The surface covered by this 69-residue minibinder consisted largely of loops, along with parts of helices and a strand, and it mixed hydrophobic side chains with charged ones. It belonged to oxepin-CoA hydrolase / 3-oxo-5,6-dehydrosuberyl-CoA semialdehyde dehydrogenase from Moheibacter.

Target sequence, possibly a single domain: MIDIQNHPVISNLLKKLNPETQPVFGIMTSQHMIEHLILLAKLSNGGIKGQLMRSEETAVKWKQGLIYTDMEFPMGIRVPGQEENTLPELRYENLQKAIEKLENELKIFEEFYKDDKEKSMMHPALGLLNYDEWIVFHSKHFAHHFKQFGLV

Starting binder: MTIKELIKEFEKLIKSDFSDDMIELMENLSKKQLEILVKIVKKAKEKGKTPEELRKIIIQYVYMMILNY

All structures and binding changes described here were predicted by computation, and none was observed experimentally. Each mutant was made from the best design so far, called the baseline, and compared with it. Residues belong to the binder unless marked as the target's.

The E24H/L67V/N68Q positions were changed first, and this E24->H/L67->V/N68->Q mutant was expected to bind less avidly than the starting baseline. In helix 2, E24 had formed a salt bridge with target K42 and touched target I48. In helix 4, L67 had rested on target H123 and P124, and N68 on target V79. The mutant could not be placed reliably, so the lost charge and the shorter side chain at 67 were only possible causes.

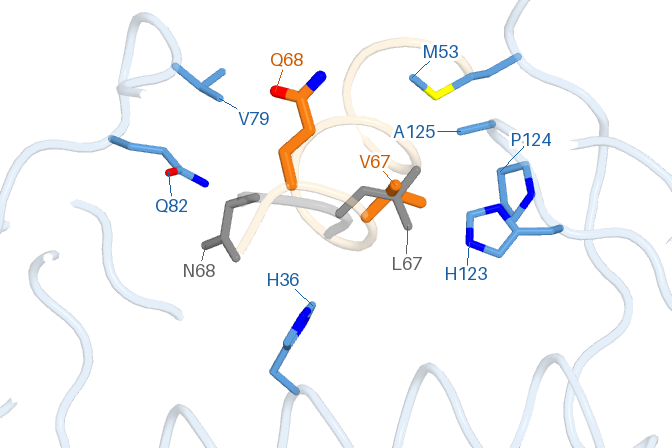
L67->V/N68->Q near target V79, H123 and P124, with old side chains gray, new ones orange and target residues blue. These views use one predicted model apiece and draw its polar contacts as dashes; only those that persist from model to model count as bonds in the text.

M64->F/L67->M was predicted to come out behind the baseline. M64, in helix 4, had lain against target M53 and V79. No dependable complex emerged. Both replacements remained hydrophobic, which suggested that shape mattered at one or both positions.

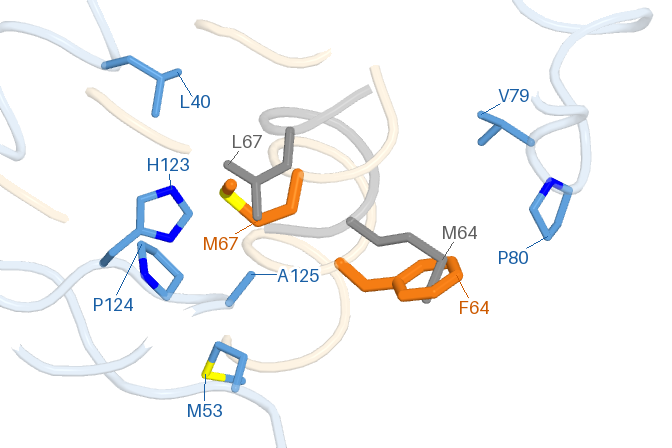
M64->F/L67->M near target M53, V79, H123 and P124.

D21->N/K32->R/Y69->L was a computed loss for binding. D21 in helix 2 had hydrogen-bonded to the backbone of target K49, K32 in helix 3 had grazed target T86, and the terminal Y69 had leaned on target F73 and H141. With the mutant's position uncertain, no single replacement could be blamed.

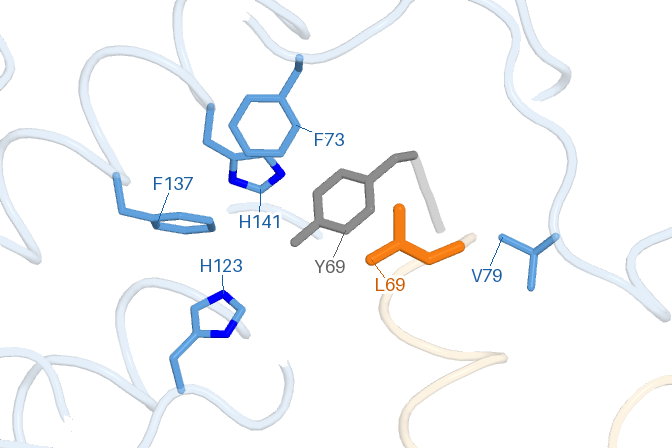
Y69->L, laid onto the earlier design's pose, near target F73 and H141.

E27->D was compared with the baseline, and its predicted binding was judged worse. E27 in helix 2 had made a salt bridge with target R91. Aspartate keeps the charge but is one methylene shorter, so reach probably mattered, although no trustworthy structure was available to show it.

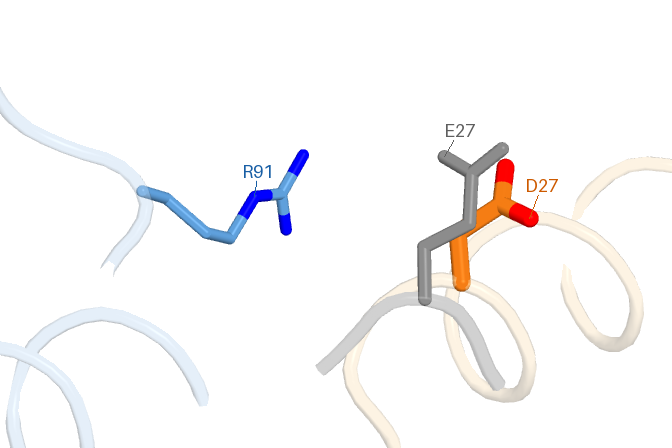
E27->D beside target R91.

With L29->I, the baseline was far outperformed in predicted binding, and the replacement was carried forward. Residue 29, in the loop between helices 2 and 3, only brushed target P88 before and after, while Q33 lost its contact with target T86. These contacts did not explain the gain. Isoleucine branches closer to the backbone and may have changed the loop's preferred shape.

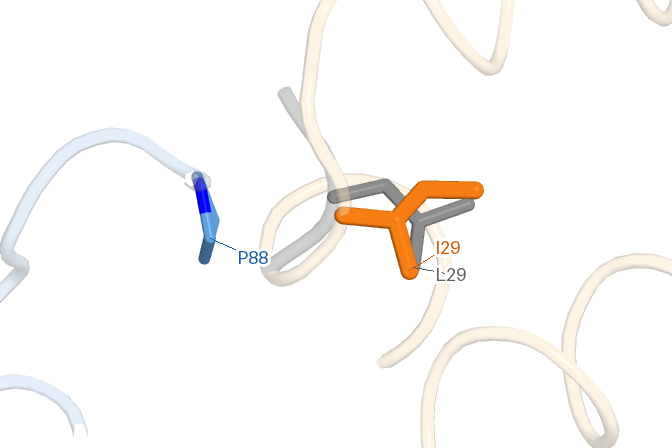
L29->I beside target P88.

The D21->L/S30->W mutant was expected to bind far less avidly than the new baseline, and it found no convincing placement. D21 had touched target I48 and bonded to the backbone of target K49, a bond that leucine's side chain cannot make. Tryptophan may also have crowded the loop, where S30 had skimmed target T86, L87 and P88.

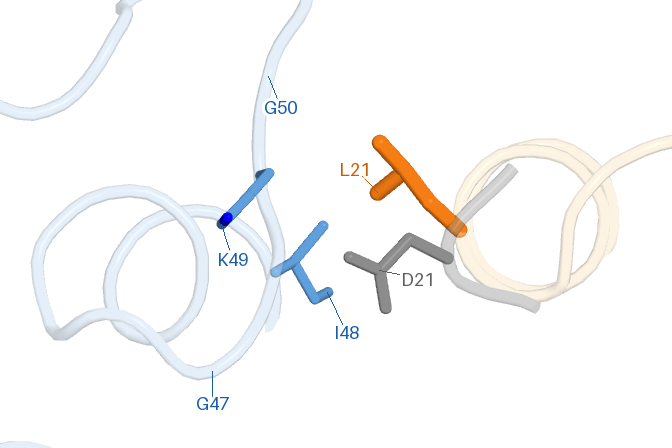
D21->L near target I48 and K49.

I59->F/M64->L was predicted to finish far behind the baseline. Both helix 4 positions kept their partners, target Q51 for residue 59 and target M53 and V79 for residue 64. Elsewhere, L25 reached target L39 and N28 left target R91. Such modest shifts did not account for so large a drop.

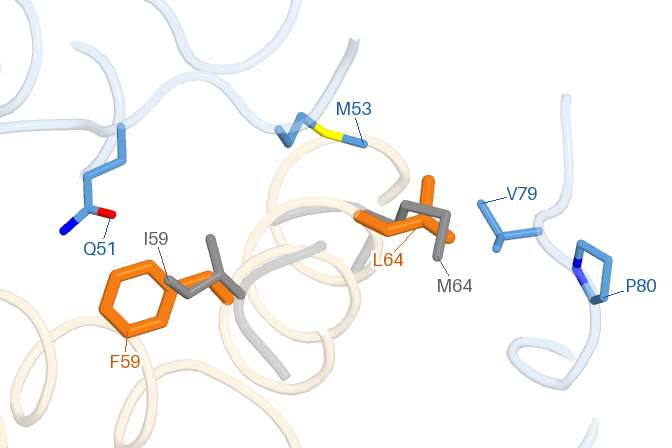
I59->F/M64->L near target Q51, M53 and V79.

I66->V was a loss for modelled binding. This helix 4 residue kept both its backbone hydrogen bond to target H36 and its contact with target L39. Valine has one carbon fewer, so it may simply have filled the space less well.

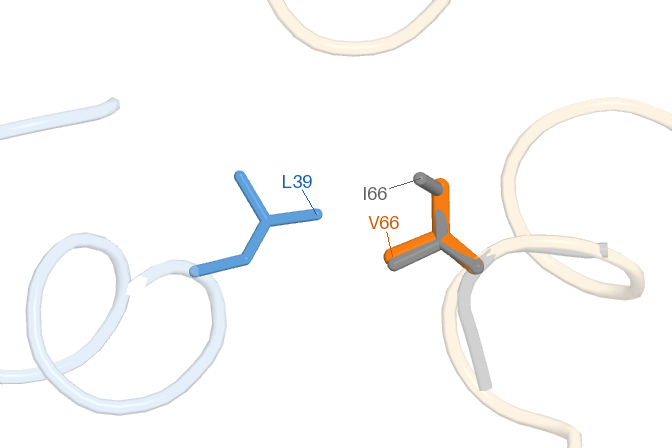
I66->V beside target L39.

M64->S/Y69->Q was judged better than the baseline in predicted binding, and both replacements were kept. Serine retained target V79 but released target M53. Glutamine stayed against target H36 and exchanged target F73, H141 and H145 for target M28. Meanwhile, L25 gained target L39 and N68 gained target I77, whereas N28 left target R91 and I66 lost its backbone bond to target H36. The interface had rearranged, and neither replacement could be credited alone.

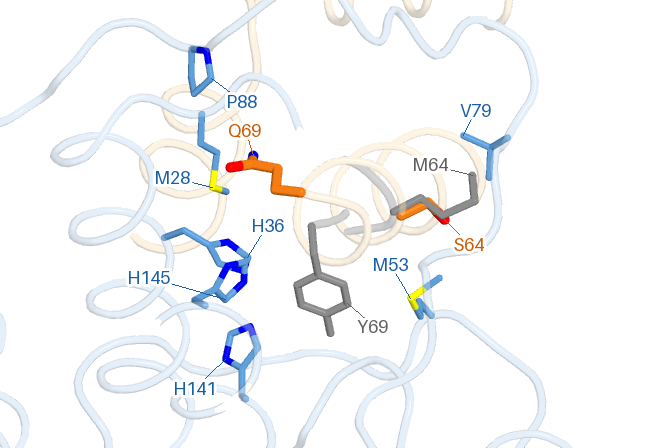
M64->S/Y69->Q near target M28, H36, M53 and V79.

I36->A/Q69->E left the baseline as the better predicted binder. Alanine gave up most of the contact between I36, in helix 3, and target E83. Glutamate made hydrogen bonds to target H36, H141 and H145, and I66 recovered its backbone bond, but L25 and N68 lost their newly gained contacts. Extra hydrogen bonds were not enough, perhaps because of the lost packing or the cost of stripping water from a charged group.

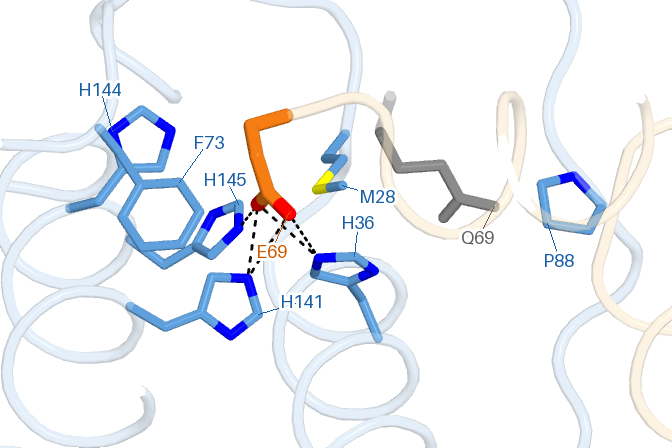
Q69->E near target H36, F73, H141 and H145.

The S30->T/S64->E/N68->Y mutant was expected to bind less avidly than the baseline. By then S30 was hydrogen-bonded to target T86, and threonine stayed against that target loop without the bond. Residue 64 moved from target V79 to target M53, and tyrosine lost N68's bond to the backbone of target I77. K32, I36 and M65 also lost contacts, so the cost may have been widely spread.

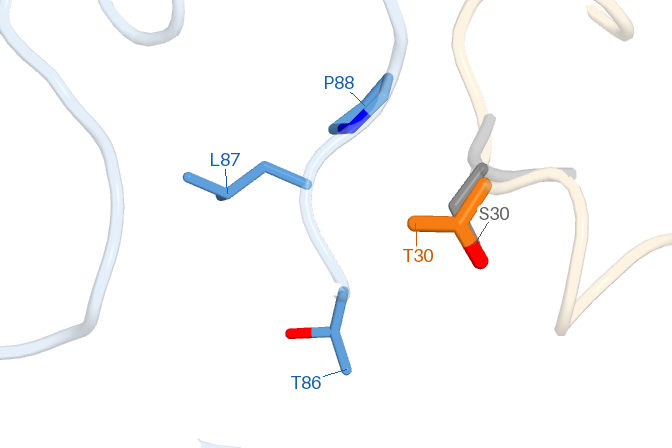
S30->T near target T86, L87 and P88.

Y63->R was predicted to fall far behind the baseline. Y63 in helix 4 had hydrogen-bonded to the backbone of target Q51 while nestling against target Q51, M53 and P124. The mutant had no reliable bound arrangement. A flexible, charged arginine probably could not reproduce tyrosine's combination of a flat ring and a well-placed hydroxyl.

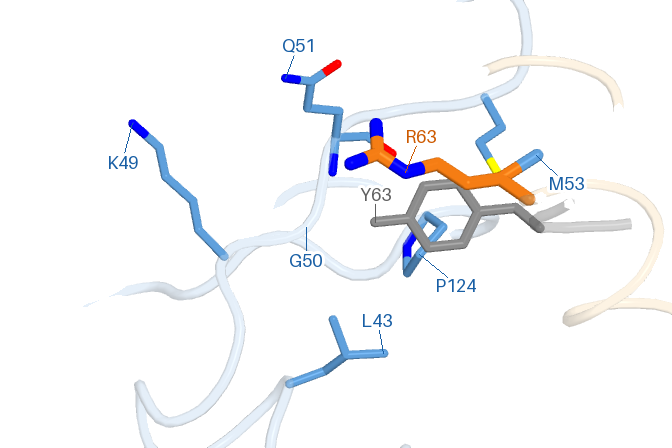
Y63->R near target Q51, M53 and P124.

I3->V/N28->S/M65->K was a predicted gain for binding and became the baseline. In helix 4, lysine traded methionine's contacts with target V79 and Q82 for a salt bridge to target E84. The smaller S28 loosened its contact with target L39, and residue 3 in helix 1 still only grazed target E89. E24 added a salt bridge to target R91, while S64, N68 and Q69 lost contact with target V79, I77 and H36, respectively. The new charge pairs were a plausible cause, though no replacement was tested alone.

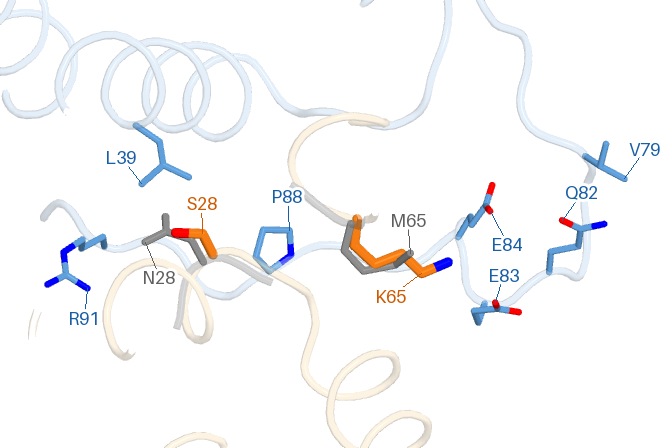
N28->S/M65->K near target L39, E84 and R91.

S28->D/S30->I was set against the baseline, and its computed binding was judged far worse, with no credible complex. Isoleucine lacks the hydroxyl that suited S30 to bonding with target T86. Aspartate may also have been unwelcome where S28 had sat close to the nonpolar target L39 and P88.

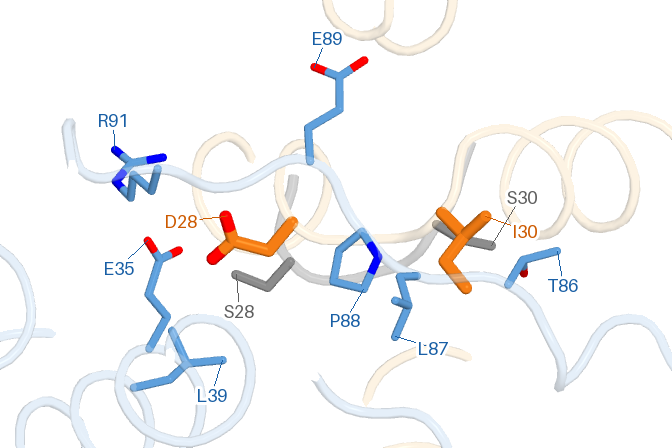
S28->D/S30->I, laid onto the earlier design's pose, near target L39, T86 and P88.

With K32->L/K42->E/Q60->E, the baseline was roughly matched in predicted binding and stayed in place. Leucine kept target T86 and added target Q82 and E83, while Q33 bonded to the backbone of target E83. Binder residue 42 in helix 3 had no lasting contact in either form, and residue 60 in helix 4 remained on target M53. The broader contact brought no evident net benefit.

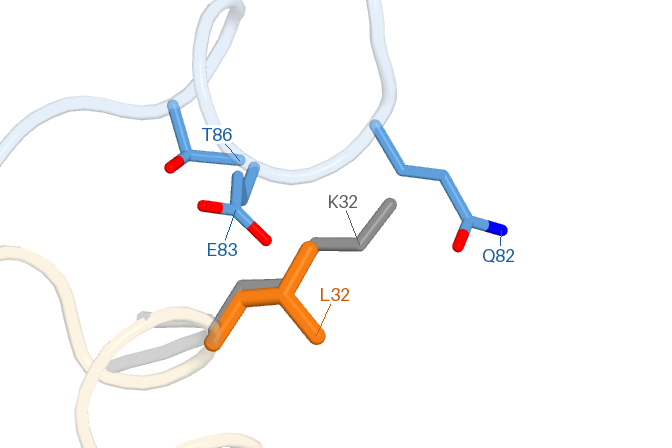
K32->L near target Q82, E83 and T86.

The Y63->I/N68->T mutant was expected to bind far less avidly than the baseline. Isoleucine still met target M53 and P124 but lost both the packing and the hydrogen bond at target Q51. Residue 68 had no steady partner before or after, which made the missing tyrosine the likelier cause.

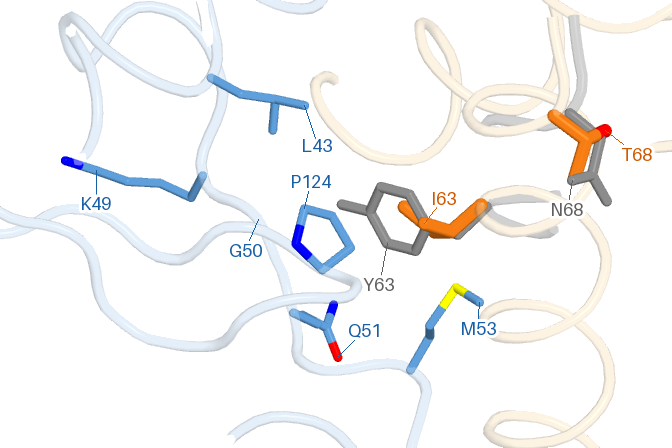
Y63->I/N68->T with target Q51, M53 and P124.

V3->H/E24->M/S30->L was predicted to come out far behind the baseline and could not be positioned with confidence. V3 had been peripheral. Methionine, however, could not sustain E24's salt bridges to target K42 and R91, and leucine offered no hydroxyl for target T86. Either loss could have contributed.

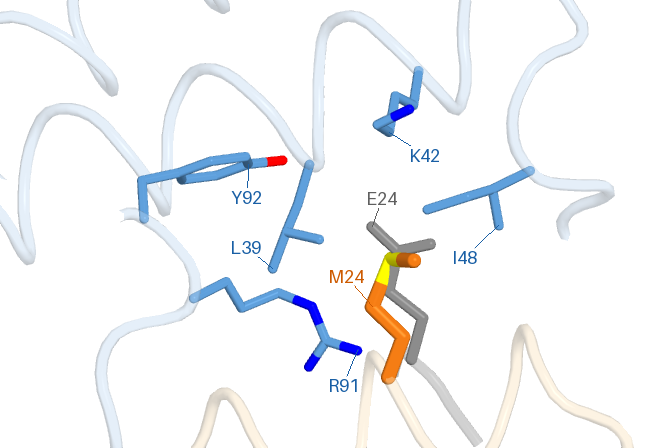
E24->M near target K42, I48 and R91.

E27->M/Y63->D was a large computed loss for binding, again without a dependable structure. It removed both an acid paired with target R91 and the ring lying among target Q51, M53 and P124. The result agreed with the earlier single replacements at these positions.

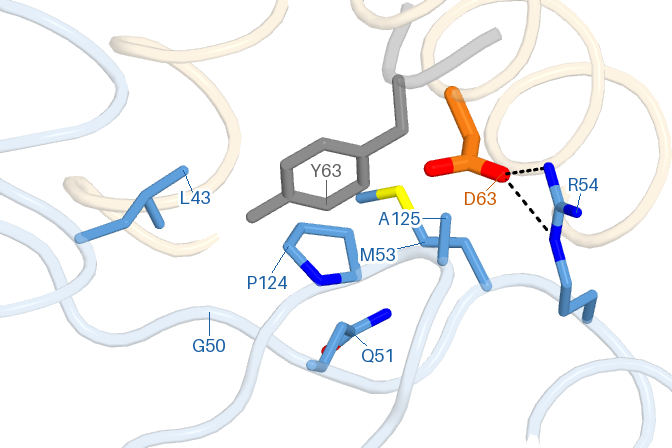
Y63->D near target Q51, M53 and P124.

The best design overall therefore carried I3->V/N28->S/L29->I/M64->S/M65->K/Y69->Q. It was predicted to bind far better than the start, and its interface was modelled with confidence.

Final binder: MTVKELIKEFEKLIKSDFSDDMIELMESISKKQLEILVKIVKKAKEKGKTPEELRKIIIQYVYSKILNQ

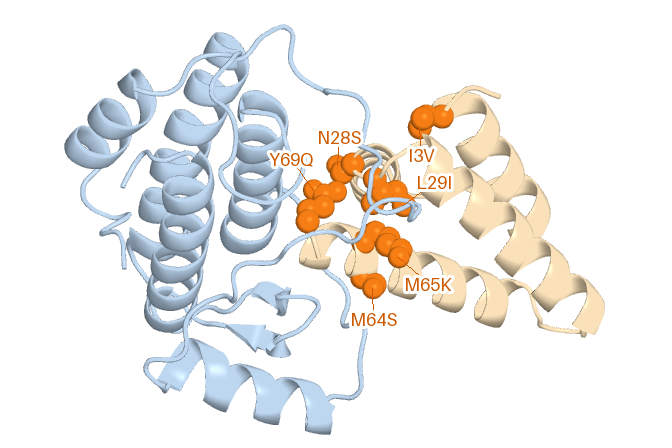
The final complex, with the target pale blue, the binder pale orange and side chains that differ from the start as orange spheres.

For this target, the predictions favored an acidic face on helix 2, with E24 paired to target K42 and R91, a full-length glutamate at 27 reaching target R91, and D21 bonding to the backbone of target K49. Beside them, L25 covered target L39 and I48. In the following loop they favored isoleucine at 29, the only gain traced to a single replacement, and a small, hydrogen-bonding serine at 30. On helix 4 they favored tyrosine at 63 against target Q51, M53 and P124, isoleucine at 66 on target L39, and leucine at 67 on target H123, P124 and A125. Lysine at 65, facing target E84, and neutral polar residues at 64 and 69 also belonged to the preferred combination.

The predictions weighed most clearly against replacing Y63 or shortening E27 or I66. They also disfavored enlarging S30, neutralizing D21 or E24, and changing L67, although that evidence came only from mutants with several replacements.